The binder covered a patch of loops, strands and short helical segments on the Cys-tRNA(Pro)/Cys-tRNA(Cys) deacylase from Micrococcaceae, a surface mixing hydrophobic and charged side chains. Every structure and outcome here was computed, and none was measured in a laboratory.

Target: MSTAARTASPALQLLLETGIWHRVYTYDHKVSDQGFGYEAAEKLQIAPERIYKTLLVESSERELANAVVAVADMLNLKRLAAALGTKRVEMANPNVAQQKTGYVLGGISPLGQKTQLPIVVDASVEPHDTIWISGGRRGLSIEIRADDFLRITSATVADISR

Starting binder: SEFRKERKKLKSQLVKAVQNDDEDKAREVLKKIKKLFKENRNDEYLIRLIEKALNEKDSKKLKKLAEEVIAYLIERYDKVEEEDD

Folding the sequences together gives this model.
Amino acid sequence: MSTAARTASPALQLLLETGIWHRVYTYDHKVSDQGFGYEAAEKLQIAPERIYKTLLVESSERELANAVVAVADMLNLKRLAAALGTKRVEMANPNVAQQKTGYVLGGISPLGQKTQLPIVVDASVEPHDTIWISGGRRGLSIEIRADDFLRITSATVADISR
Amino acid sequence: SEFRKERKKLKSQLVKAVQNDDEDKAREVLKKIKKLFKENRNDEYLIRLIEKALNEKDSKKLKKLAEEVIAYLIERYDKVEEEDD
């Protein structure tokens, strides 16, 4: 109980308030070459195809959006722009992304963000029963049912990887 | 591309310097990363972050800033398919 309170985040608070099934995973984050998602995959022994990273982009109209893609894959900005109906997108300024979401780079959760922003989830999510996402800080991951994730985020599903 | 290869090489060197608590090596590599990006990309955020790290005198704060440089390189450049290749 006190351990759960110490791991609280806006994402976890949202899941607790809505009663959505989830599991919380933690690990000791350390700097490495692999990046945050592959570290999680290794330390939690989860396939990198089942772990989803959340990246903030900015459209040519200066609007922010979330792109959610498997750690195993790379975000394709051209396909994301098409899915958003905009001419082009670029990675968001990290200061703006952190201010708008309330999270830090490398630990951004698509859940419980400070500002409500569009979310596009890569189509690779569809065959999965559960997926892992950031819990809102480095070293904190949440397992959630994919259908619950899509429902609570009202995400657009599109082919935005590779 | 030559930029991508050099970026990844320098990132790996910075990771090793941070892991080894080698402050002098970390500063050396940060300077090289700054030069690479000034010559090849207009990434003002990264350049300012590196300059902040290079101006930092406290070893613990320098280490944290170097870790943020690494995180940024991974998240901005290693996980996103680049448009101009």

Helix 1 of this 85-residue minibinder lay against the target's Val31–Asp33 loop. Helix 4 crossed the target's Phe36, Leu105, Met91 and Lys53, and the tail followed target residues Leu75–Leu77. Each variant was compared with the working design, the best so far. Edits always refer to binder residues.

The first variant combined Lys11→Ser and Lys79→Phe. Lys11 had a salt bridge and a hydrogen bond to target Asp33, while Lys79 touched target Lys53 and bonded to target Leu75, backbone to backbone. The pair was predicted to be tolerated but was not kept. Ser11 only grazed Asp33, whereas Phe79 added target Leu55 and binder Glu81 paired with target Arg162, so losses and gains may have cancelled.

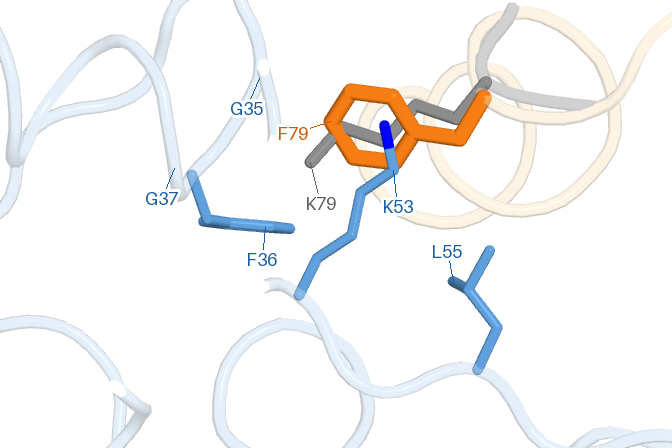
Lys79→Phe beside target Lys53 and Leu55, with the old side chain gray, the new one orange and target residues blue. Only one of the repeated predictions is pictured each time, with dashes for its possible hydrogen bonds; the description keeps to bonds found in a majority of the models.

Glu68→Phe came with Glu83→Val. Glu68 had formed a salt bridge with target Arg138, and Glu83 had brushed target Leu77. Predicted affinity decreased, and both edits were dropped. Phe68 reached target Gln98 and Leu105, while Val83 made no lasting contact. The new packing probably did not repay the lost charge pair.

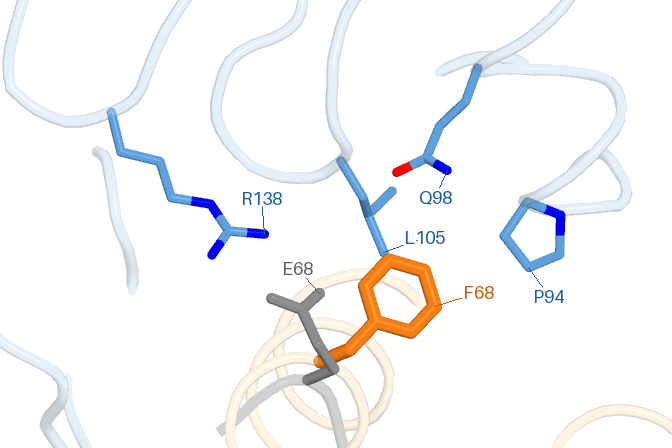
Glu68→Phe with target Gln98, Leu105 and Arg138.

Glu75→Gln altered a side chain resting on target Phe36 and Leu105. The score was essentially unchanged, so the working design stood. Glutamine kept both contacts, suggesting that the charge mattered little.

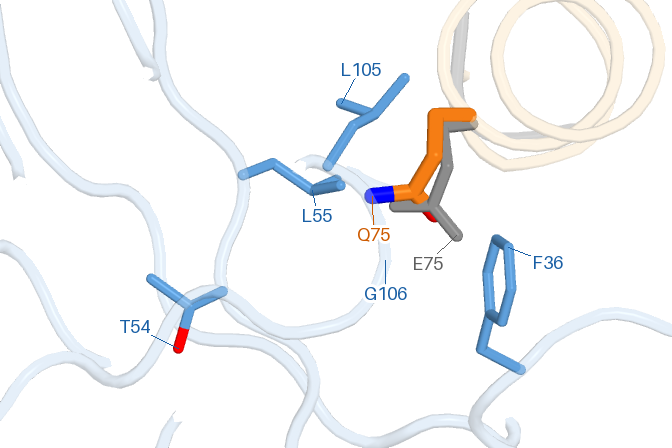
Glu75→Gln with target Phe36 and Leu105.

Ala71→Val enlarged a residue that touched only target Phe36. It was predicted to be advantageous and entered the working design. Valine also reached target Leu105 and Arg138, its extra methyl groups probably filling hydrophobic space that alanine had left open.

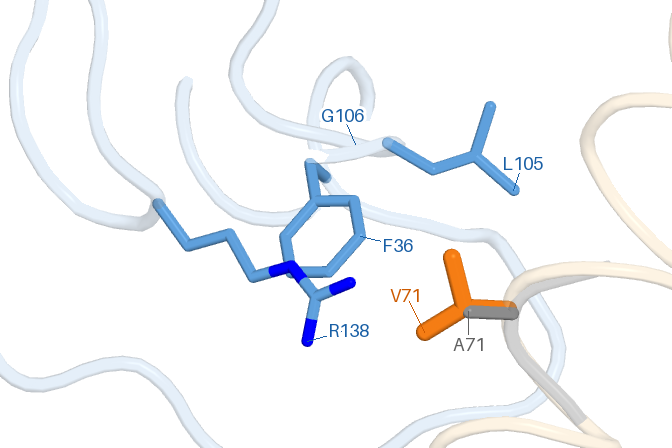
Ala71→Val among target Phe36, Leu105 and Arg138.

Tyr45→Asn, in helix 3, replaced a ring lying against target Pro94 and Asn95. The variant was expected to be a weaker binder and was set aside. Asparagine only skimmed target Asn93 and Asn95, apparently too small to cover the proline.

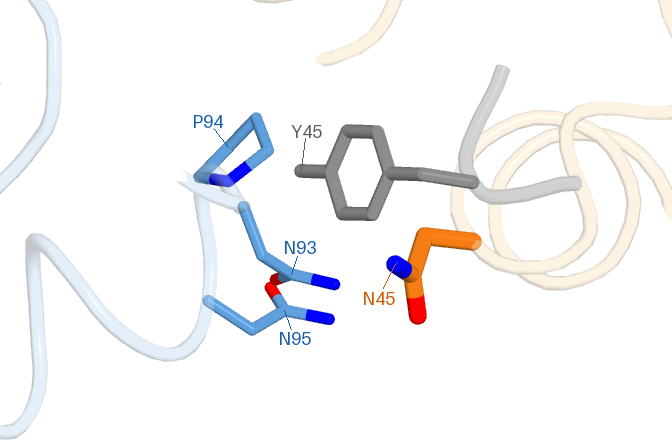
Tyr45→Asn near target Asn93, Pro94 and Asn95.

Lys11→Trp changed the lysine holding target Asp33 through packing, a hydrogen bond and a salt bridge. It was inferior by the score and was discarded. Tryptophan kept only the packing, and binder Ser12 lost its own hydrogen bond to Asp33. Since serine at position 11 had been tolerated in a pair, bulk may have mattered as well as charge.

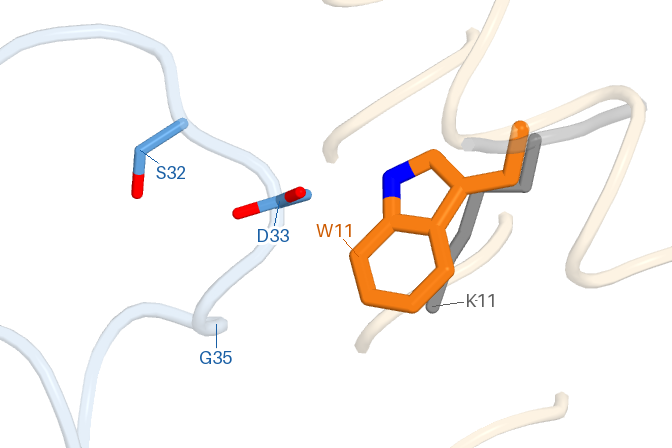
Lys11→Trp beside target Ser32 and Asp33.

Val15→Glu put a charge where valine had leaned on target Ser32 and Asp33. The edit was predicted to be damaging and went no further. Glu15 touched only Ser32, and binder Lys11 and Ser12 both lost hydrogen bonds to Asp33, plausibly because the neighbouring carboxylates repelled each other.

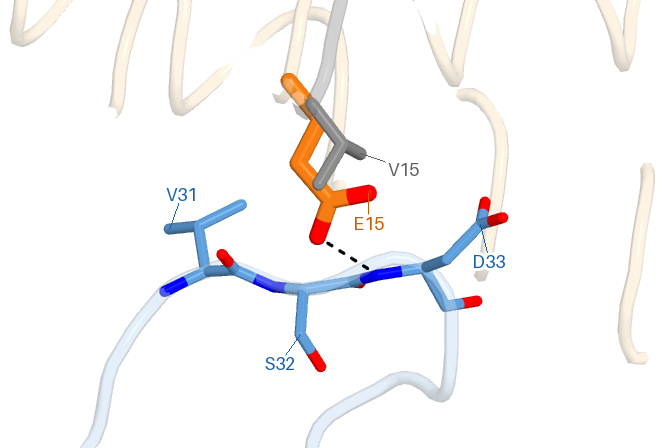
Val15→Glu with target Val31, Ser32 and Asp33.

Glu68→Gln and Glu81→Asp changed the salt-bridge partners of target Arg138 and Arg162, respectively. Predicted affinity fell, leaving the working design as it was. Gln68 had no stable partner, and the shorter Asp81 kept only its backbone bond to target Leu75. Either broken bridge could have been responsible.

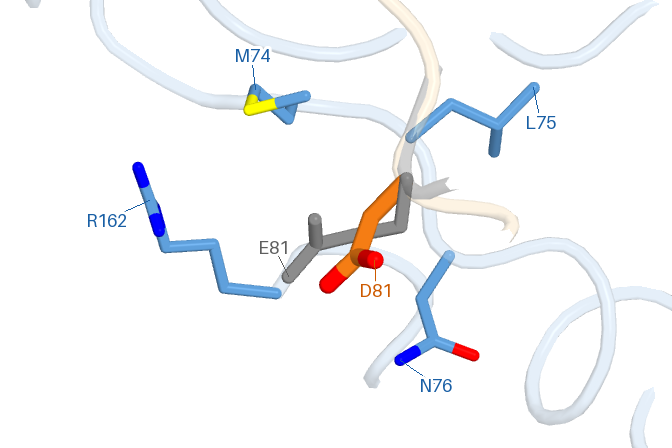
Glu81→Asp near target Leu75, Asn76 and Arg162.

Arg76→Asn and Lys79→Asp removed positive charges from helix 4. Arg76 had touched target Met91, and Lys79 target Lys53, Leu55 and the Leu75 backbone. This variant was superior by the score and became the working design. Asn76 retained Met91, Asp79 formed a salt bridge with Lys53, and binder Glu75 gained contact with Leu55 and a hydrogen bond to the target's Gly106 backbone. Turning a like-charged pair into an attraction was a likely contributor, though neither edit was tested alone.

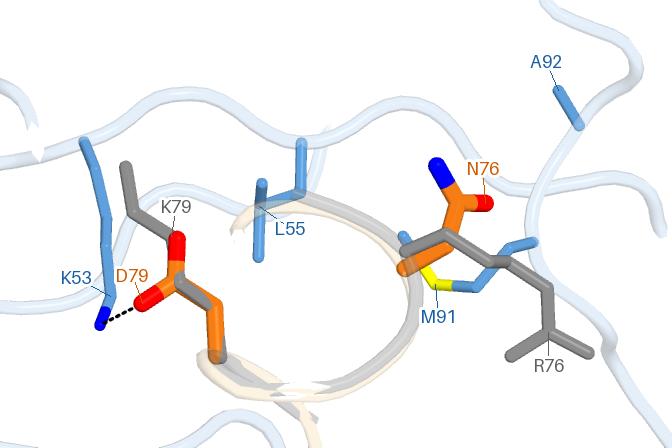
Lys79→Asp and Arg76→Asn with target Lys53, Leu55 and Met91.

Glu75→Ser shortened the residue now touching target Leu55, Leu105 and Gly106. It was predicted to be tolerated, without earning a place. Serine kept only Leu105, while binder Asp79 picked up Leu55. As with glutamine, the result suggested that this position demanded little.

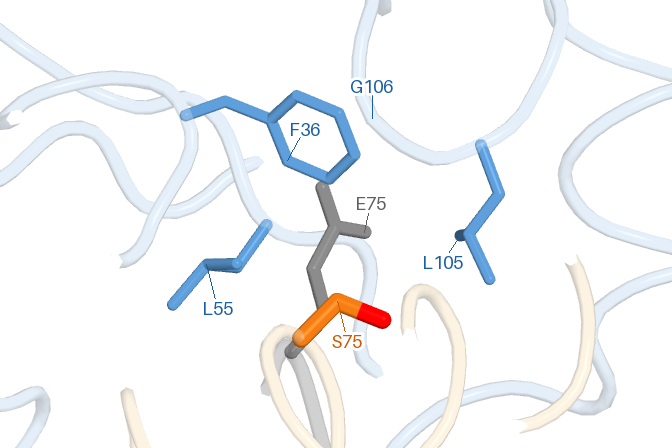
Glu75→Ser with target Leu55, Leu105 and Gly106.

Val80→Phe enlarged a tail residue seated against target Leu77 and Met91. Predicted affinity decreased sharply, and valine stayed. The ring added target Leu75, but binder Asn76 lost Met91, binder Glu75 lost target Leu55, and binder Glu81 lost a hydrogen bond to the target's Asn76. Phenylalanine was probably too large to fit without displacing its neighbours.

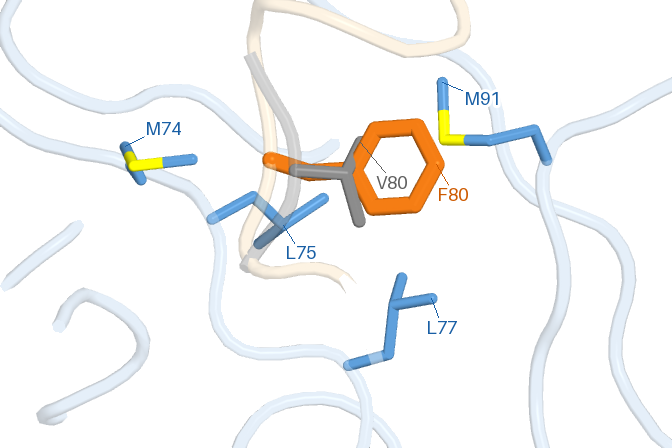
Val80→Phe among target Leu75, Leu77 and Met91.

Asp79→Gly was paired with Glu81→Pro. Both old residues had backbone bonds to target Leu75; Asp79 also paired with target Lys53, and Glu81 touched target Asn76 and Arg162. The variant was expected to be a much weaker binder and was rejected. Gly79 kept only its backbone bond, while Pro81 rested on target Met74 and Leu75 without one. Proline has no amide hydrogen to donate, and this, together with the lost salt bridge, likely loosened the tail.

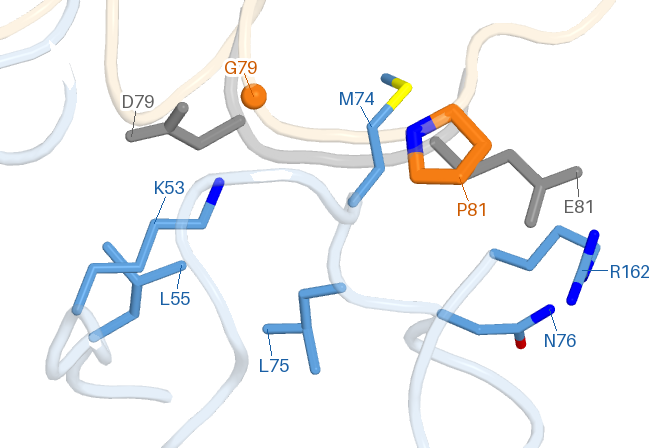
Glu81→Pro and Asp79→Gly with target Lys53, Met74 and Leu75.

Asn76→Tyr and Glu81→Val replaced the binder's asparagine against target Met91 and its glutamate against target Leu75, Asn76 and Arg162. Predicted affinity increased, and both edits joined the working design. Tyr76 spread over target Met91, Ala92, Pro94 and Leu105, hydrogen-bonding to the Ala92 backbone. Val81 touched target Met74, Asn76 and Arg162 and made backbone bonds to both Leu75 and Leu77. The broad ring and valine's preference for an extended backbone may each have helped.

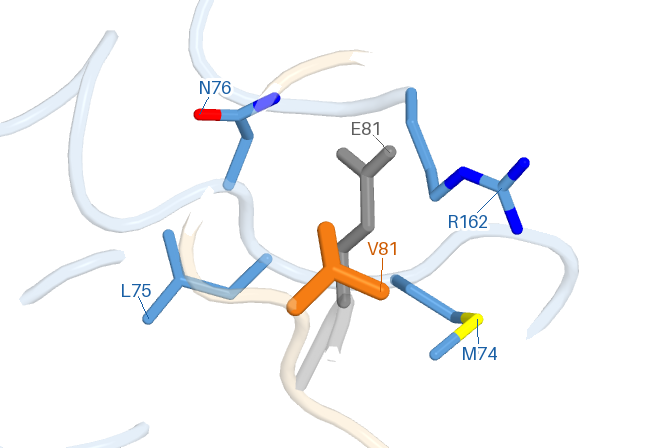
Glu81→Val with target Met74, Leu75, Asn76 and Arg162.

Glu67→Trp and Val71→Ile enlarged residues touching target Val31 and target Phe36 and Leu105, respectively. The score hardly moved, and neither was adopted. Trp67 added target His29, Lys30 and Phe36, Ile71 reached target Arg138, and binder Val81 lost target Arg162. The contacts did not explain why so much added packing brought no gain.

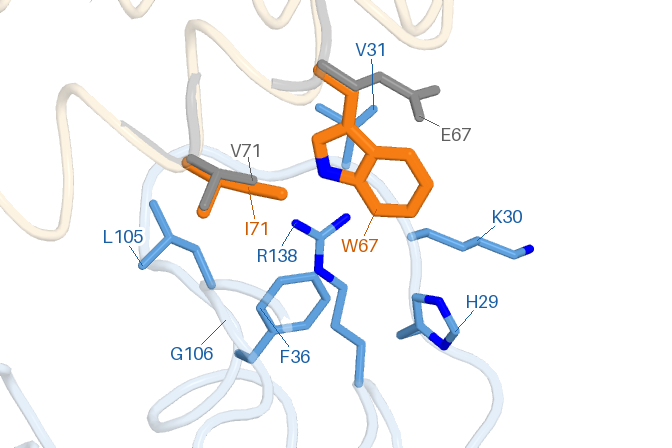
Val71→Ile and Glu67→Trp with target His29, Lys30, Val31, Phe36 and Leu105.

Glu68→Ala and Asp79→Ile removed the acids paired with target Arg138 and Lys53. The combination was predicted to be damaging and was not retained. Ala68 held no contact, Ile79 lay against Lys53 and target Leu55, and binder Glu75 lost its bond to target Gly106. Hydrophobic contact apparently could not make up for the lost salt bridges.

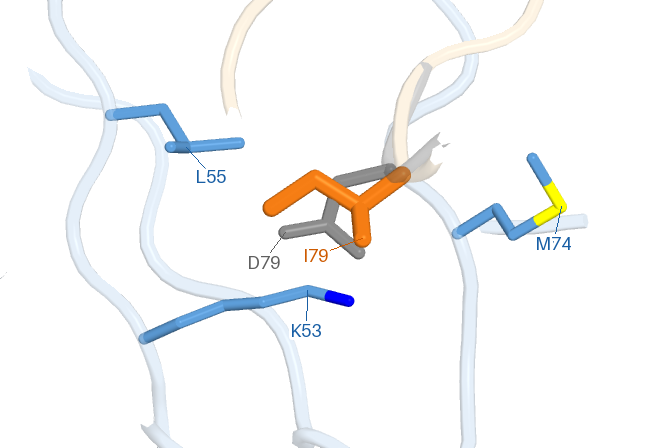
Asp79→Ile with target Lys53 and Leu55.

Val71→Leu came with Tyr72→His. Val71 had touched target Phe36 and Leu105, and Tyr72 target Pro94. Predicted affinity stayed about level, as did the working design's hold on first place. Leu71 added target Gly106, but His72 scarcely reached Pro94, binder Glu75 lost Gly106, and binder Tyr76 lost Leu105. These shifts may have balanced out.

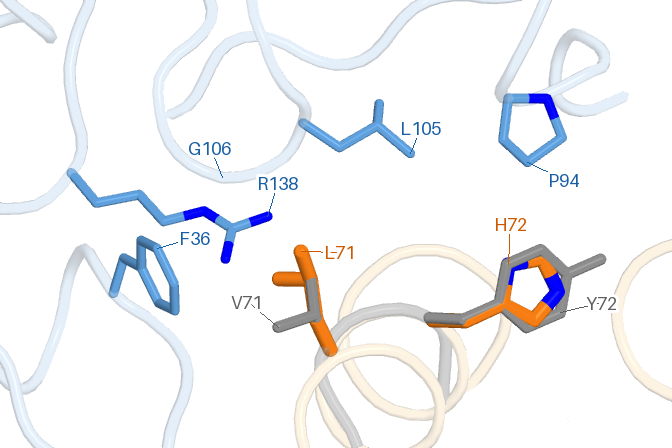
Val71→Leu and Tyr72→His with target Phe36, Pro94, Leu105 and Gly106.

Glu67→Leu changed a residue touching target Val31. It was predicted to be tolerated and was not carried forward. Leucine kept that contact, and binder Val15 also reached Val31. Together with the tryptophan variant, this suggested a permissive position.

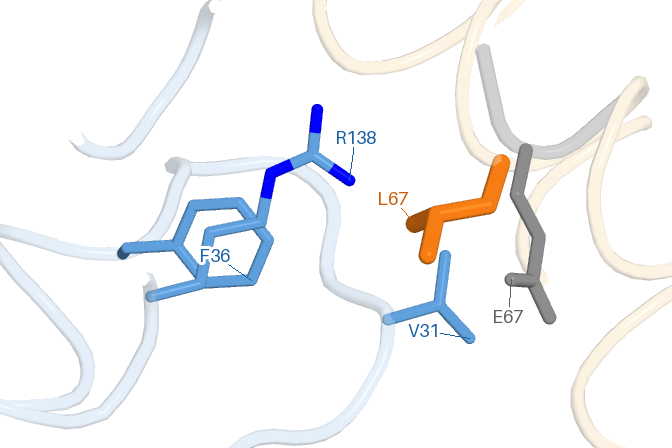
Glu67→Leu near target Val31 and Phe36.

The best design carried Ala71→Val, Arg76→Tyr (by way of asparagine), Lys79→Asp and Glu81→Val. It was far superior to the start by the score, and its interface was predicted with confidence.

Final binder: SEFRKERKKLKSQLVKAVQNDDEDKAREVLKKIKKLFKENRNDEYLIRLIEKALNEKDSKKLKKLAEEVIVYLIEYYDDVVEEDD

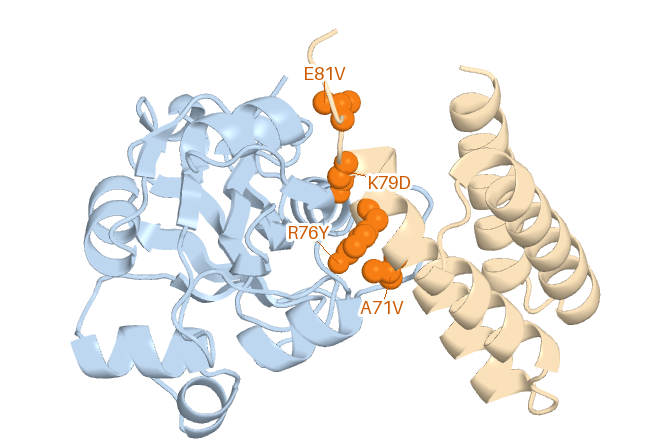
The final complex, with the target pale blue, the binder pale orange and side chains that differ from the start as orange spheres.

For this target, the predictions favored a branched hydrophobic residue at binder position 71 against target Phe36 and Leu105, with valine sufficient, and tyrosine at 45 over target Pro94. On evidence from paired edits, they also favored tyrosine at 76 across target Met91–Pro94, and acids at 68 and 79 facing target Arg138 and Lys53. The tail fared best with valines at 80 and 81 and its backbone bonded to target Leu75 and Leu77. Binder Lys11, Ser12 and Val15 suited the loop around target Asp33, while positions 67 and 75 were forgiving. The predictions argued against tryptophan at 11, glutamate at 15 and, most strongly, phenylalanine at 80 or the combination of glycine at 79 with proline at 81.